Biochemist: The target is methylated-DNA--protein-cysteine methyltransferase: MDEFENEPTKEQKIWQVVAAIPPGNVASYGQVAAMAGLGRQARFVGQALGKLPAGHSIPWHRVLRSNGQIAFPEGTETRQLQTEKLRLEGVEVNKGKVSMKRFQWQP

The starting antibody Fv, numbered sequentially along each chain, is: VH: QVQLQQSGPRLVRPSQTLSLTCAISGDSVTSPLKRWSWIRQSPSRGLEWLGRTHFRSKWSDDYAVSVKSRITVNPDTSRNQFTLQLNSVTPEDTALYYCARGFINPATGSVVFDYWGQGTLVTVSS VL: QSALTQPASVSGSPGQSITISCTGTSSDIRSFDDVSWYQQHPDKAPKVLLYEVDSRASGVSSRFSGSKSGNTASLTISGLQAEDQADYHCSSYTTSNKYVFGGGTKLTVL

Predicted complex (target, then binder):
Amino acid sequence: MDEFENEPTKEQKIWQVVAAIPPGNVASYGQVAAMAGLGRQARFVGQALGKLPAGHSIPWHRVLRSNGQIAFPEGTETRQLQTEKLRLEGVEVNKGKVSMKRFQWQP
Amino acid sequence: QVQLQQSGPRLVRPSQTLSLTCAISGDSVTSPLKRWSWIRQSPSRGLEWLGRTHFRSKWSDDYAVSVKSRITVNPDTSRNQFTLQLNSVTPEDTALYYCARGFINPATGSVVFDYWGQGTLVTVSS
Amino acid sequence: QSALTQPASVSGSPGQSITISCTGTSSDIRSFDDVSWYQQHPDKAPKVLLYEVDSRASGVSSRFSGSKSGNTASLTISGLQAEDQADYHCSSYTTSNKYVFGGGTKLTVL
């Protein structure tokens, strides 16, 4: 009988990595994928973040495109929310962009 | 397990307001990467996305152009549900109405409707 | 009249492969990288099969696959089975960021 109900799913691995990003730091989607053992496939990370279950405090707002861009279009509610959450943590956001040189998580 | 349960009247008179409710279990209407939406289906138009909830400000893309002057989609955080209100209905609004959860991939902006309510056939007739 | 065009019907025999197309234009459709596919049996809500072109939803058989080329996305069903008889809808976004569905394709399994 297999015992794989104790193994984290691909999504859970991604969520665990994102949960480890400290306040005031950011990571790229590709960085999170690599750390979760999934290569650098950014869309798997985004898919997993989109599916976050209710009640989790996973800091999805700390994950950006590799160039530091918030992926949501200008003028959308979710881009404003992500920007606000980052700024409350001391991350500078200018026209939807974060300096990865200054703020990228280096675990 | 995410489930969506619809409720509301099945017959509405022309010029009245169509009101439907979608109760959510297994997730929260306030989840920021979800798009809680109403979608309707008729033989003449097929599946038609109508609109989604918003919490802070209206967006030009919150509602379909065809209904944007008549539609409101509101969250109810205390009951963990969301509603459709479609004003000034005509027989052209007769359709099977679905609520749906969409999740958005923040890396791509893509939305996928992965859980749907059971559907409510609403007839607009005198 | 949707911005996404699908054939009205397709048919196939058990064990065959079939392909359903979903076509738009770059003036109407924001991106063909975010096309999704939904299966709908009679009197049931739609069920997502694929999203972002070729990502299978949880629990969906590998017999369902997706691709795109230019302004056309395709759903391929291999090893066709009787229970695959259903309506199939594609979806994407317009250039105004509105969600849109194709007109639907009725698949008949003969």
């Amino acid at each position: 009988m297999d015992e794989f109900e104790n193994e984290p799913t691909k999504e859970q691995k991604i969520w665990q990595v994102v949960a480890a990003i400290p306040p005031g730091n950011v990571a790229s989607y590709g960085q999170v994928a690599a750390m979760a053992g999934l290569g650098r496939q950014a869309r798997f990370v985004g898919q997993a973040l989109g599916k976050l279950p209710a009640g989790h405090s996973i800091p999805w707002h700390r994950v950006l495109r590799s160039n530091g861009q918030i992926a949501f279009p200008e003028g959308t509610e979710t881009r404003q929310l992500q920007t606000e959450k980052l700024r409350l943590e001391g991350v500078e956001v200018n026209k939807g962009k974060v300096s990865m040189k200054r703020f990228q998580w280096q675990p | 397990q995410v489930q969506l349960q619809q409720s509301g009247p099945r017959l509405v008179r022309p010029s009245q307001t169509l009101s439907l409710t979608c109760a959510i279990s297994g997730d929260s209407v306030t989840s920021p990467l979800k798009r809680w939406s109403w979608i309707r289906q008729s033989p003449s138009r097929g599946l038609e996305w109508l609109g989604r909830t918003h919490f802070r400000s209206k967006w030009s893309d919150d509602y379909a152009v065809s209904v944007k002057s008549r539609i409101t989609v509101n969250p109810d955080t205390s009951r963990n549900q969301f509603t459709l209100q479609l004003n000034s209905v005509t027989p052209e609004d007769t359709a099977l109405y679905y609520c749906a959860r969409g999740f958005i991939n923040p890396a791509t902006g893509s939305v996928v409707f992965d859980y749907w309510g059971q559907g409510t056939l609403v007839t607009v007739s005198s | 009249q949707s911005a996404l065009t699908q054939p009205a019907s397709v048919s196939g025999s058990p064990g065959q492969s079939i392909t359903i197309s979903c076509t738009g234009t770059s003036s109407d459709i924001r991106s063909f990288d975010d096309v999704s596919w939904y299966q709908q049996h009679p009197d049931k809500a739609p069920k997502v099969l694929l999203y972002e072109v070729d990502s299978r939803a949880s629990g969906v058989s590998s017999r369902f696959s997706g691709s795109k080329s230019g302004n056309t996305a395709s759903l391929t069903i291999s090893g066709l089975q009787a229970e695959d008889q259903a309506d199939y809808h594609c979806s994407s976004y317009t250039t105004s960021n509105k969600y849109v569905f194709g007109g639907g394709t009725k698949l008949t399994v003969l």

Every structure and effect we discuss is computed rather than measured.

The first step combines VH p.Asp27Val and p.Pro106Met. Asp27 in CDR-H1 grazes target Ala54, while Pro106 in CDR-H3 rests against target Tyr29, Gly46 and Phe72. What happens to binding?

Structural biologist: It is predicted to fall sharply, so the starting design stays. No reliable pose emerges to explain why. Proline's compact ring may suit that spot, but neither mutation is tested alone.

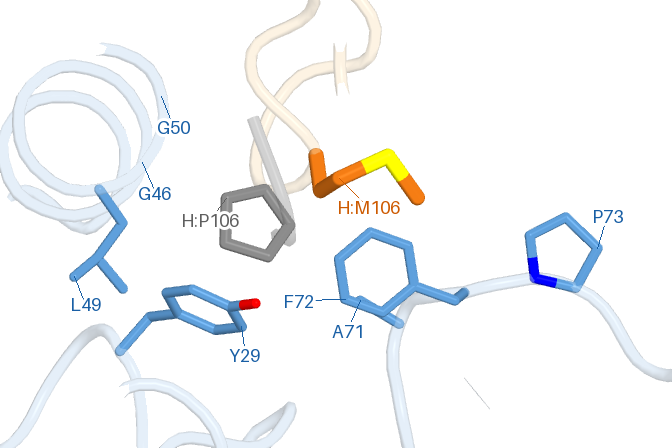
VH p.Pro106Met, with the old side chain gray, the new one orange, and target residues including Tyr29, Gly46 and Phe72 blue. Each close-up shows one of several predicted models, with close polar atoms joined by dashes; the description keeps to bonds found in a majority of the models.

Biochemist: Next come VH p.Asn105Tyr and p.Pro106Leu. Asn105, beside that proline, hydrogen-bonds to the target's Arg43 backbone and lies against its Gly46 and Gln47. Does the pair give better affinity?

Structural biologist: No, predicted affinity is far poorer, again without a trustworthy pose. Larger side chains may not fit so close to the target helix, though either mutation could be responsible.

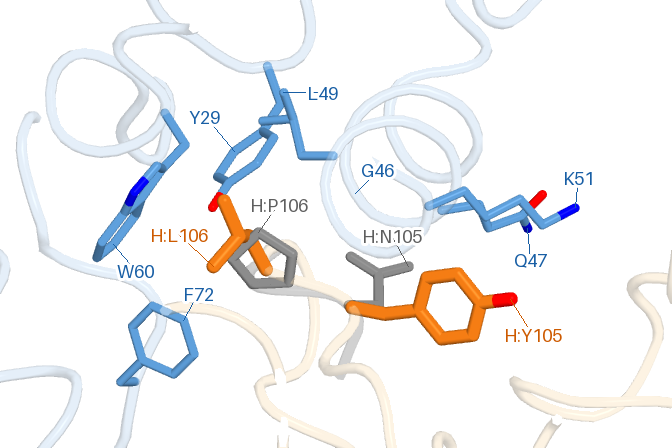
VH p.Asn105Tyr and p.Pro106Leu, with target Tyr29, Gly46, Gln47 and Phe72.

Biochemist: Does binding survive VH p.Ser31Asn with p.Trp59Met? Ser31 in CDR-H1 has no steady target contact, and Trp59 in CDR-H2 only brushes target Glu77.

Structural biologist: Yes, and it is predicted to improve, so both carry forward. VH Asn31 hydrogen-bonds to the target backbone at Leu52, and VH Asp27 now does so at Ala54. VH Met59 makes no lasting contact, and VH Leu33 loses target Leu49. The backbone bonds may explain the gain, but neither mutation can be credited individually.

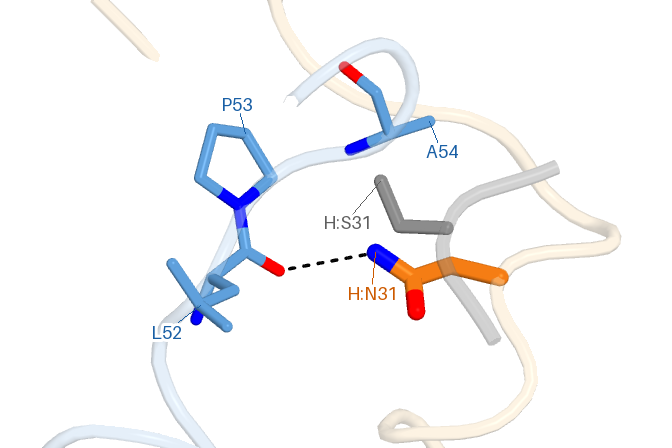
VH p.Ser31Asn beside target Leu52, Pro53 and Ala54.

Biochemist: VH Phe103 in CDR-H3 lies against target Gly50 and Lys51. Does p.Phe103Arg weaken or strengthen the grip?

Structural biologist: Neither, the modelled grip is essentially unchanged, and phenylalanine stays. Arginine touches the same residues, although its positive charge sits near target Lys51. Its long side chain probably supplies enough packing to replace the ring.

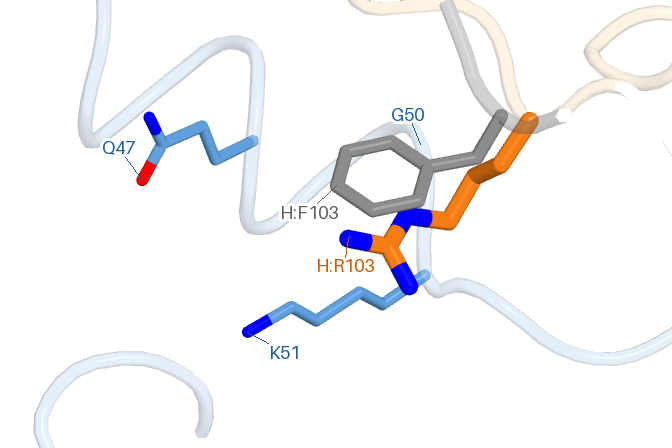
VH p.Phe103Arg with target Gln47, Gly50 and Lys51.

Biochemist: VH Gly26 in CDR-H1 just reaches target Pro53. Is p.Gly26Leu a help, a hindrance or neither?

Structural biologist: Neither, by the prediction, so it is not kept. Leucine finds no steady partner on the target, suggesting that this peripheral position contributes little.

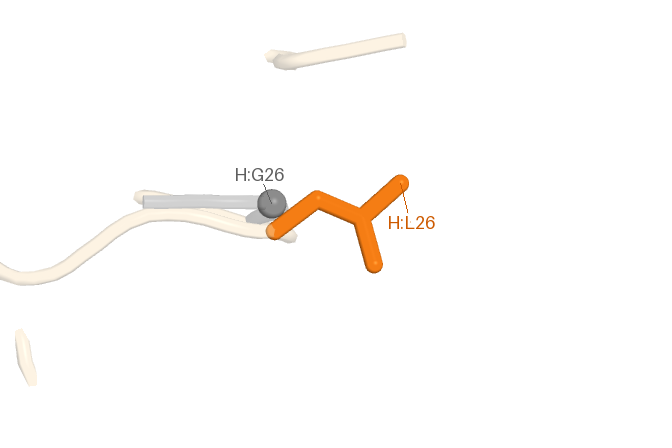
VH p.Gly26Leu, with no target residue close enough to draw.

Biochemist: VL Asp54 in CDR-L2 forms a salt bridge with target Arg43. What happens to binding with p.Asp54Trp?

Structural biologist: It is expected to stay put, and aspartate remains. Tryptophan makes no steady contact, and VL Ser55 also loses its hydrogen bond to target Arg43. The salt bridge seems dispensable, perhaps because water competes well for these charges.

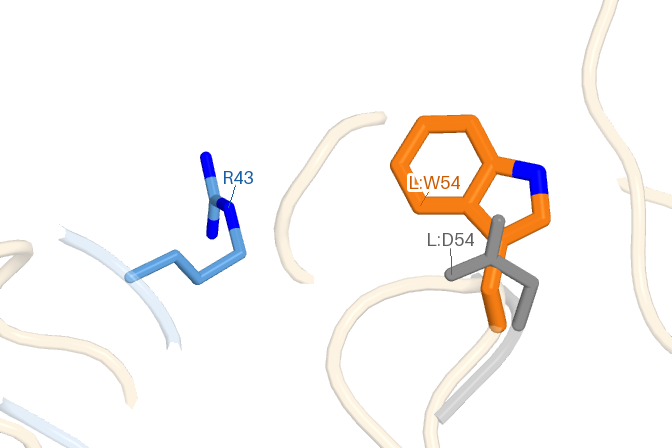
VL p.Asp54Trp with target Arg43.

Biochemist: In the same loop, VL Glu52 makes a salt bridge and a backbone hydrogen bond with target Arg43, and both touches and hydrogen-bonds to target Gln47. Does p.Glu52Leu give better affinity than the best design so far?

Structural biologist: No, much poorer predicted affinity. Leucine merely rests against target Arg43. Hydrogen bonds from VL Tyr51 to target Lys51 and VL Ser55 to target Gln47 disappear, as does VH Pro32's contact with target Trp60. Glutamate probably organizes a polar network that a hydrocarbon side chain cannot sustain.

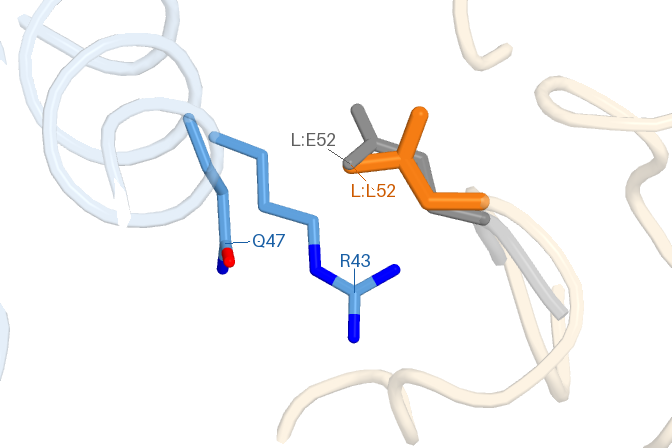
VL p.Glu52Leu with target Arg43 and Gln47.

Biochemist: VH Leu33 in CDR-H1 nestles among target Gly50, Leu52, Trp60 and Phe72. Does binding survive p.Leu33Trp intact?

Structural biologist: No, it is predicted to weaken. Tryptophan meets target Leu49, Gly50 and Phe72, and the pose shifts. VH Phe55 and Arg56 gain contacts along the target's Pro73 to Thr76 stretch, but VH Asp27 and Asn31 lose their bonds to the target backbone, and VH Pro32 leaves target Trp60. The large ring probably pushes CDR-H1 out of place.

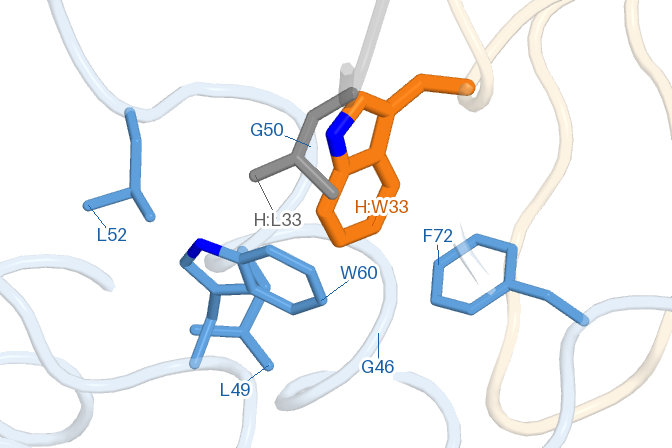
VH p.Leu33Trp among target Leu49, Gly50, Leu52, Trp60 and Phe72.

Biochemist: VH Ala107 in CDR-H3 touches target Tyr29. Does p.Ala107Leu weaken or strengthen the grip?

Structural biologist: It strengthens the predicted grip and carries forward. Leucine keeps target Tyr29 and reaches target Ala42 and Arg65, with a backbone hydrogen bond to the latter. The longer nonpolar side chain likely fills space that alanine leaves empty.

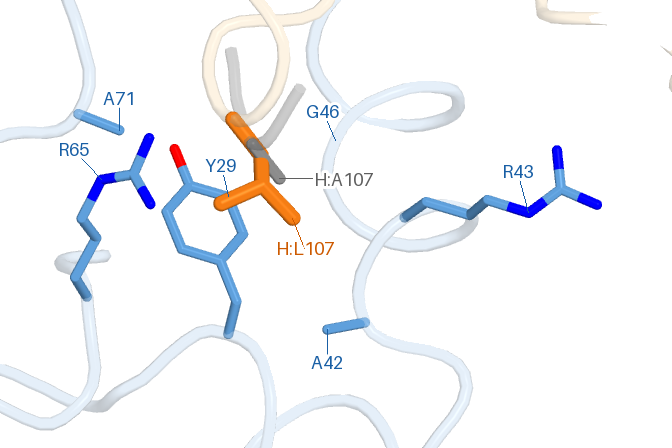
VH p.Ala107Leu with target Tyr29, Ala42 and Arg65.

Biochemist: VH Arg56 in CDR-H2 has a backbone hydrogen bond to target Glu77 and a salt bridge to target Glu84. What is your verdict on p.Arg56Gly?

Structural biologist: A help to computed binding, so it joins the best design so far. Glycine only skims target Glu77, VH Asp27 and Asn31 lose their bonds to the target backbone, and VH Pro106 loses target Tyr29. These contact changes do not explain the gain.

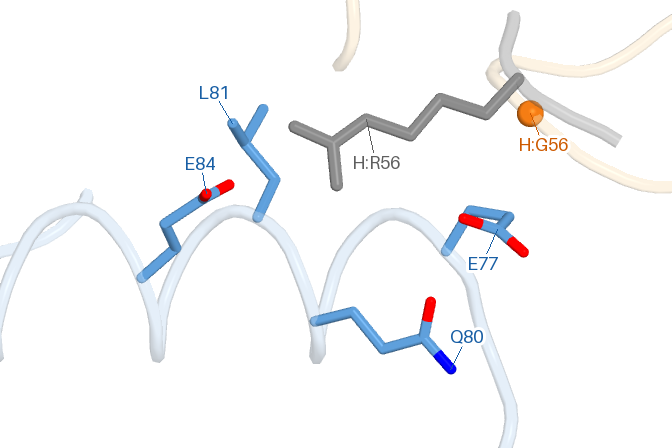
VH p.Arg56Gly with target Glu77, Leu81 and Glu84.

Biochemist: VH Asn105 still bonds to the target's Arg43 backbone and touches its Gly46 and Gln47. What happens to binding with p.Asn105Asp?

Structural biologist: It is predicted to go down. Aspartate keeps only target Gly46, and VL Glu52 stops packing against target Gln47, although VH Asn31 regains its bond to target Leu52. The likely cause is that asparagine's amide can donate a hydrogen bond to a backbone carbonyl, whereas the similarly sized carboxylate cannot.

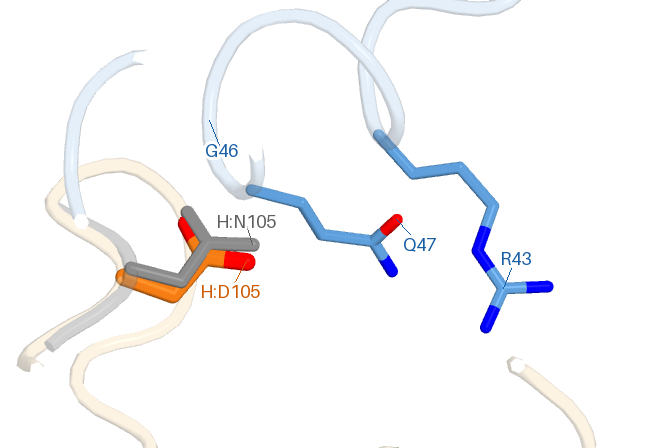
VH p.Asn105Asp with target Arg43, Gly46 and Gln47.

Biochemist: In the best design so far, VL Glu52 touches and hydrogen-bonds to target Gln47. Does p.Glu52Lys give better affinity?

Structural biologist: No, computed affinity is far poorer, with no dependable pose from which to read contacts. Like leucine, lysine probably fails to replace glutamate as a hydrogen-bond acceptor, and it may also repel nearby target Arg43.

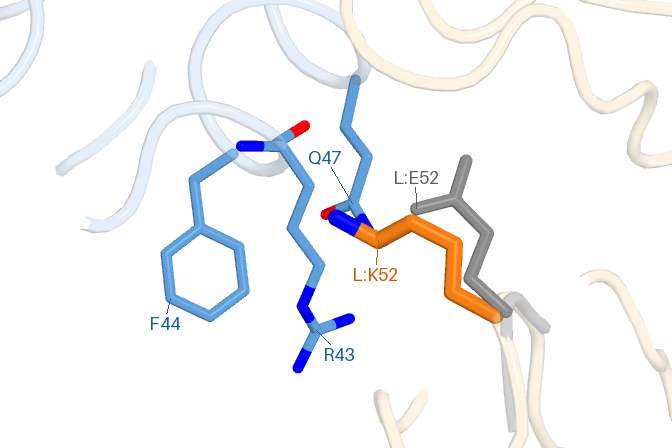
VL p.Glu52Lys laid onto the earlier design's pose, with target Arg43, Phe44 and Gln47.

Biochemist: Does binding survive VH p.Gly56Asn with p.Pro106Tyr? Gly56 hardly reaches target Glu77, and Pro106 sits against target Gly46 and Phe72.

Structural biologist: No, it weakens greatly in the prediction. VH Asn56 settles against target Glu77, but VH Tyr106 keeps only target Phe72. VH Ile104 loses that phenylalanine, and VH Leu107 no longer packs against target Arg65. Tyrosine may distort CDR-H3, consistent with the other proline replacements, though each comes with a second mutation.

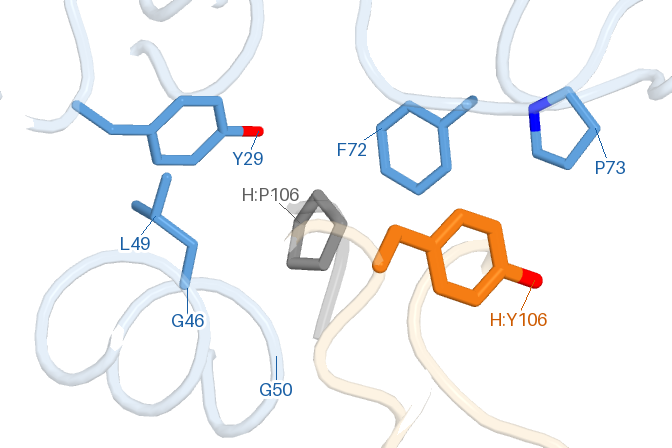
VH p.Pro106Tyr with target Tyr29, Gly46 and Phe72.

Biochemist: This step pairs VH p.Pro32Tyr with VL p.Ser55Tyr. Pro32 in CDR-H1 contacts target Trp60 and Leu81, and Ser55 in CDR-L2 hydrogen-bonds to target Arg43 and Gln47. Is the grip weaker or stronger?

Structural biologist: Much weaker, as modelled. VH Tyr32 keeps proline's partners and adds a hydrogen bond to target Trp60. VL Tyr55 trades serine's hydrogen bonds for packing against target Arg43, Phe44 and Gln47. VH Asp27 and Asn31 regain their bonds to the target backbone, and VH Leu107 reaches target Arg43. Losing serine's bonds may outweigh all this, but the mutations' effects cannot be separated.

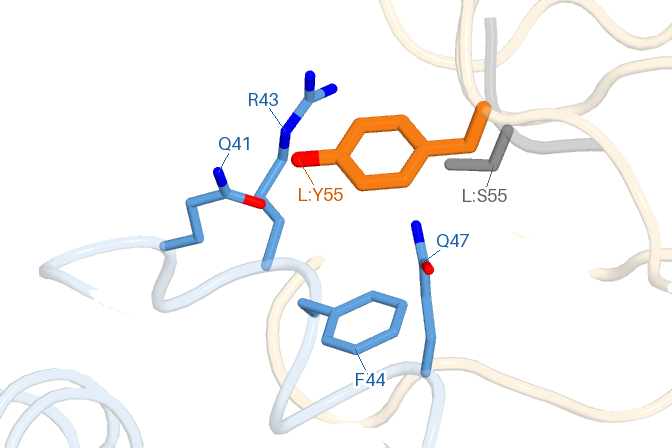
VL p.Ser55Tyr with target Arg43, Phe44 and Gln47.

Biochemist: What is your verdict on VH p.Phe103Met with VL p.Ser55Glu? The phenylalanine touches target Gly50 and Lys51, and the serine bonds to target Arg43 and Gln47.

Structural biologist: A large hindrance to predicted binding. VH Met103 keeps the same partners. VL Glu55 forms a salt bridge with target Lys10 and touches target Gln47, but lacks serine's hydrogen bonds. The VH Asp27 and Asn31 bonds return, while VH Ile104 loses target Phe72. Suspicion again falls on replacing the serine, though no variant isolates that change.

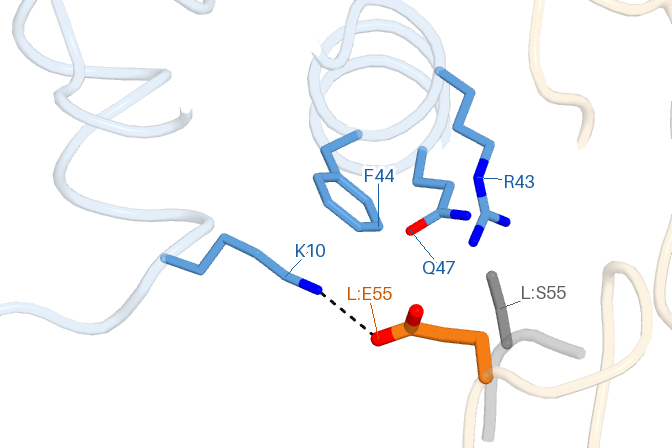
VL p.Ser55Glu with target Lys10, Arg43 and Gln47.

Biochemist: VH Arg35 in CDR-H1 hydrogen-bonds to target Thr78. What happens to binding with p.Arg35Tyr?

Structural biologist: It is expected to drop. Tyrosine has no stable target contact, and VH Ile104 loses target Phe72, although the VH Asp27 and Asn31 bonds return and VH Pro106 regains target Tyr29. Reaching the threonine probably takes arginine's long, flexible hydrogen-bond donor.

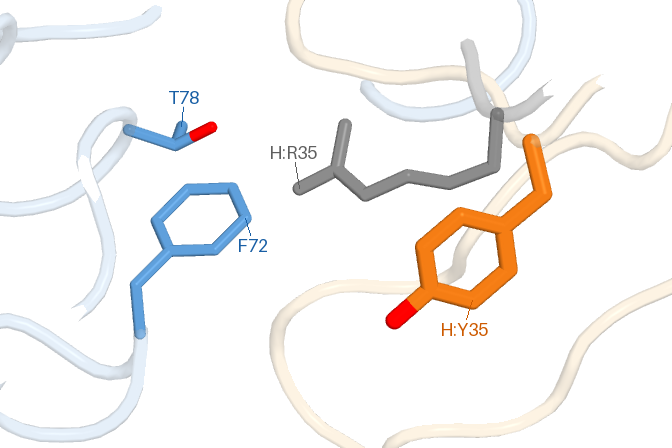
VH p.Arg35Tyr with target Phe72 and Thr78.

Biochemist: Which design is best overall?

Structural biologist: The one carrying VH p.Ser31Asn, p.Arg56Gly, p.Trp59Met and p.Ala107Leu, with VL unchanged. It is predicted to bind far better than the starting design, and its interface is modelled with confidence.

Its sequence is: VH: QVQLQQSGPRLVRPSQTLSLTCAISGDSVTNPLKRWSWIRQSPSRGLEWLGRTHFGSKMSDDYAVSVKSRITVNPDTSRNQFTLQLNSVTPEDTALYYCARGFINPLTGSVVFDYWGQGTLVTVSS VL: QSALTQPASVSGSPGQSITISCTGTSSDIRSFDDVSWYQQHPDKAPKVLLYEVDSRASGVSSRFSGSKSGNTASLTISGLQAEDQADYHCSSYTTSNKYVFGGGTKLTVL

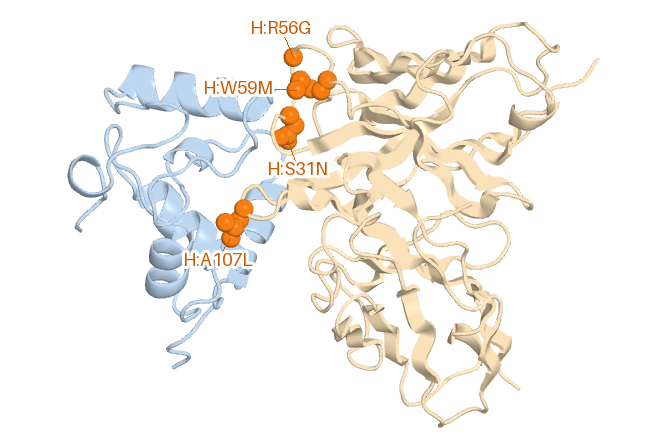
The whole final complex, with the target pale blue, the binder pale orange and side chains that differ from the start as orange spheres.

Biochemist: So what does this target want from a binder?

Structural biologist: The predictions favor a CDR-H3 that fits closely against target Gly46 and Phe72, with an amide donor at VH Asn105, nonpolar packing from VH Ile104 and probably the compact VH Pro106. At VH position 107 they prefer leucine, which reaches target Tyr29, Ala42 and Arg65, to alanine.

Around target Gln47, they favor hydrogen bonding from VL Glu52 and, less certainly, the small VL Ser55. In CDR-H1, they favor the medium-sized VH Leu33 against target Trp60 and the long VH Arg35 reaching target Thr78. VH Pro32 and Phe55 add packing, and VH Lys34 and VL Tyr51 add hydrogen bonds, though none is tested alone. Glycine outperforms arginine at VH position 56 for unclear reasons, and VH Asn31 and Met59 are supported only as a pair.

VH Gly26, VH Phe103 and VL Asp54 each tolerate the replacement tried alone. The predictions argue against a hydrophobic or positive side chain at VL position 52, an acid at VH position 105, and bulky aromatics at VH positions 33 and 35. More tentatively, they discourage larger residues in place of VH Pro106 or VL Ser55.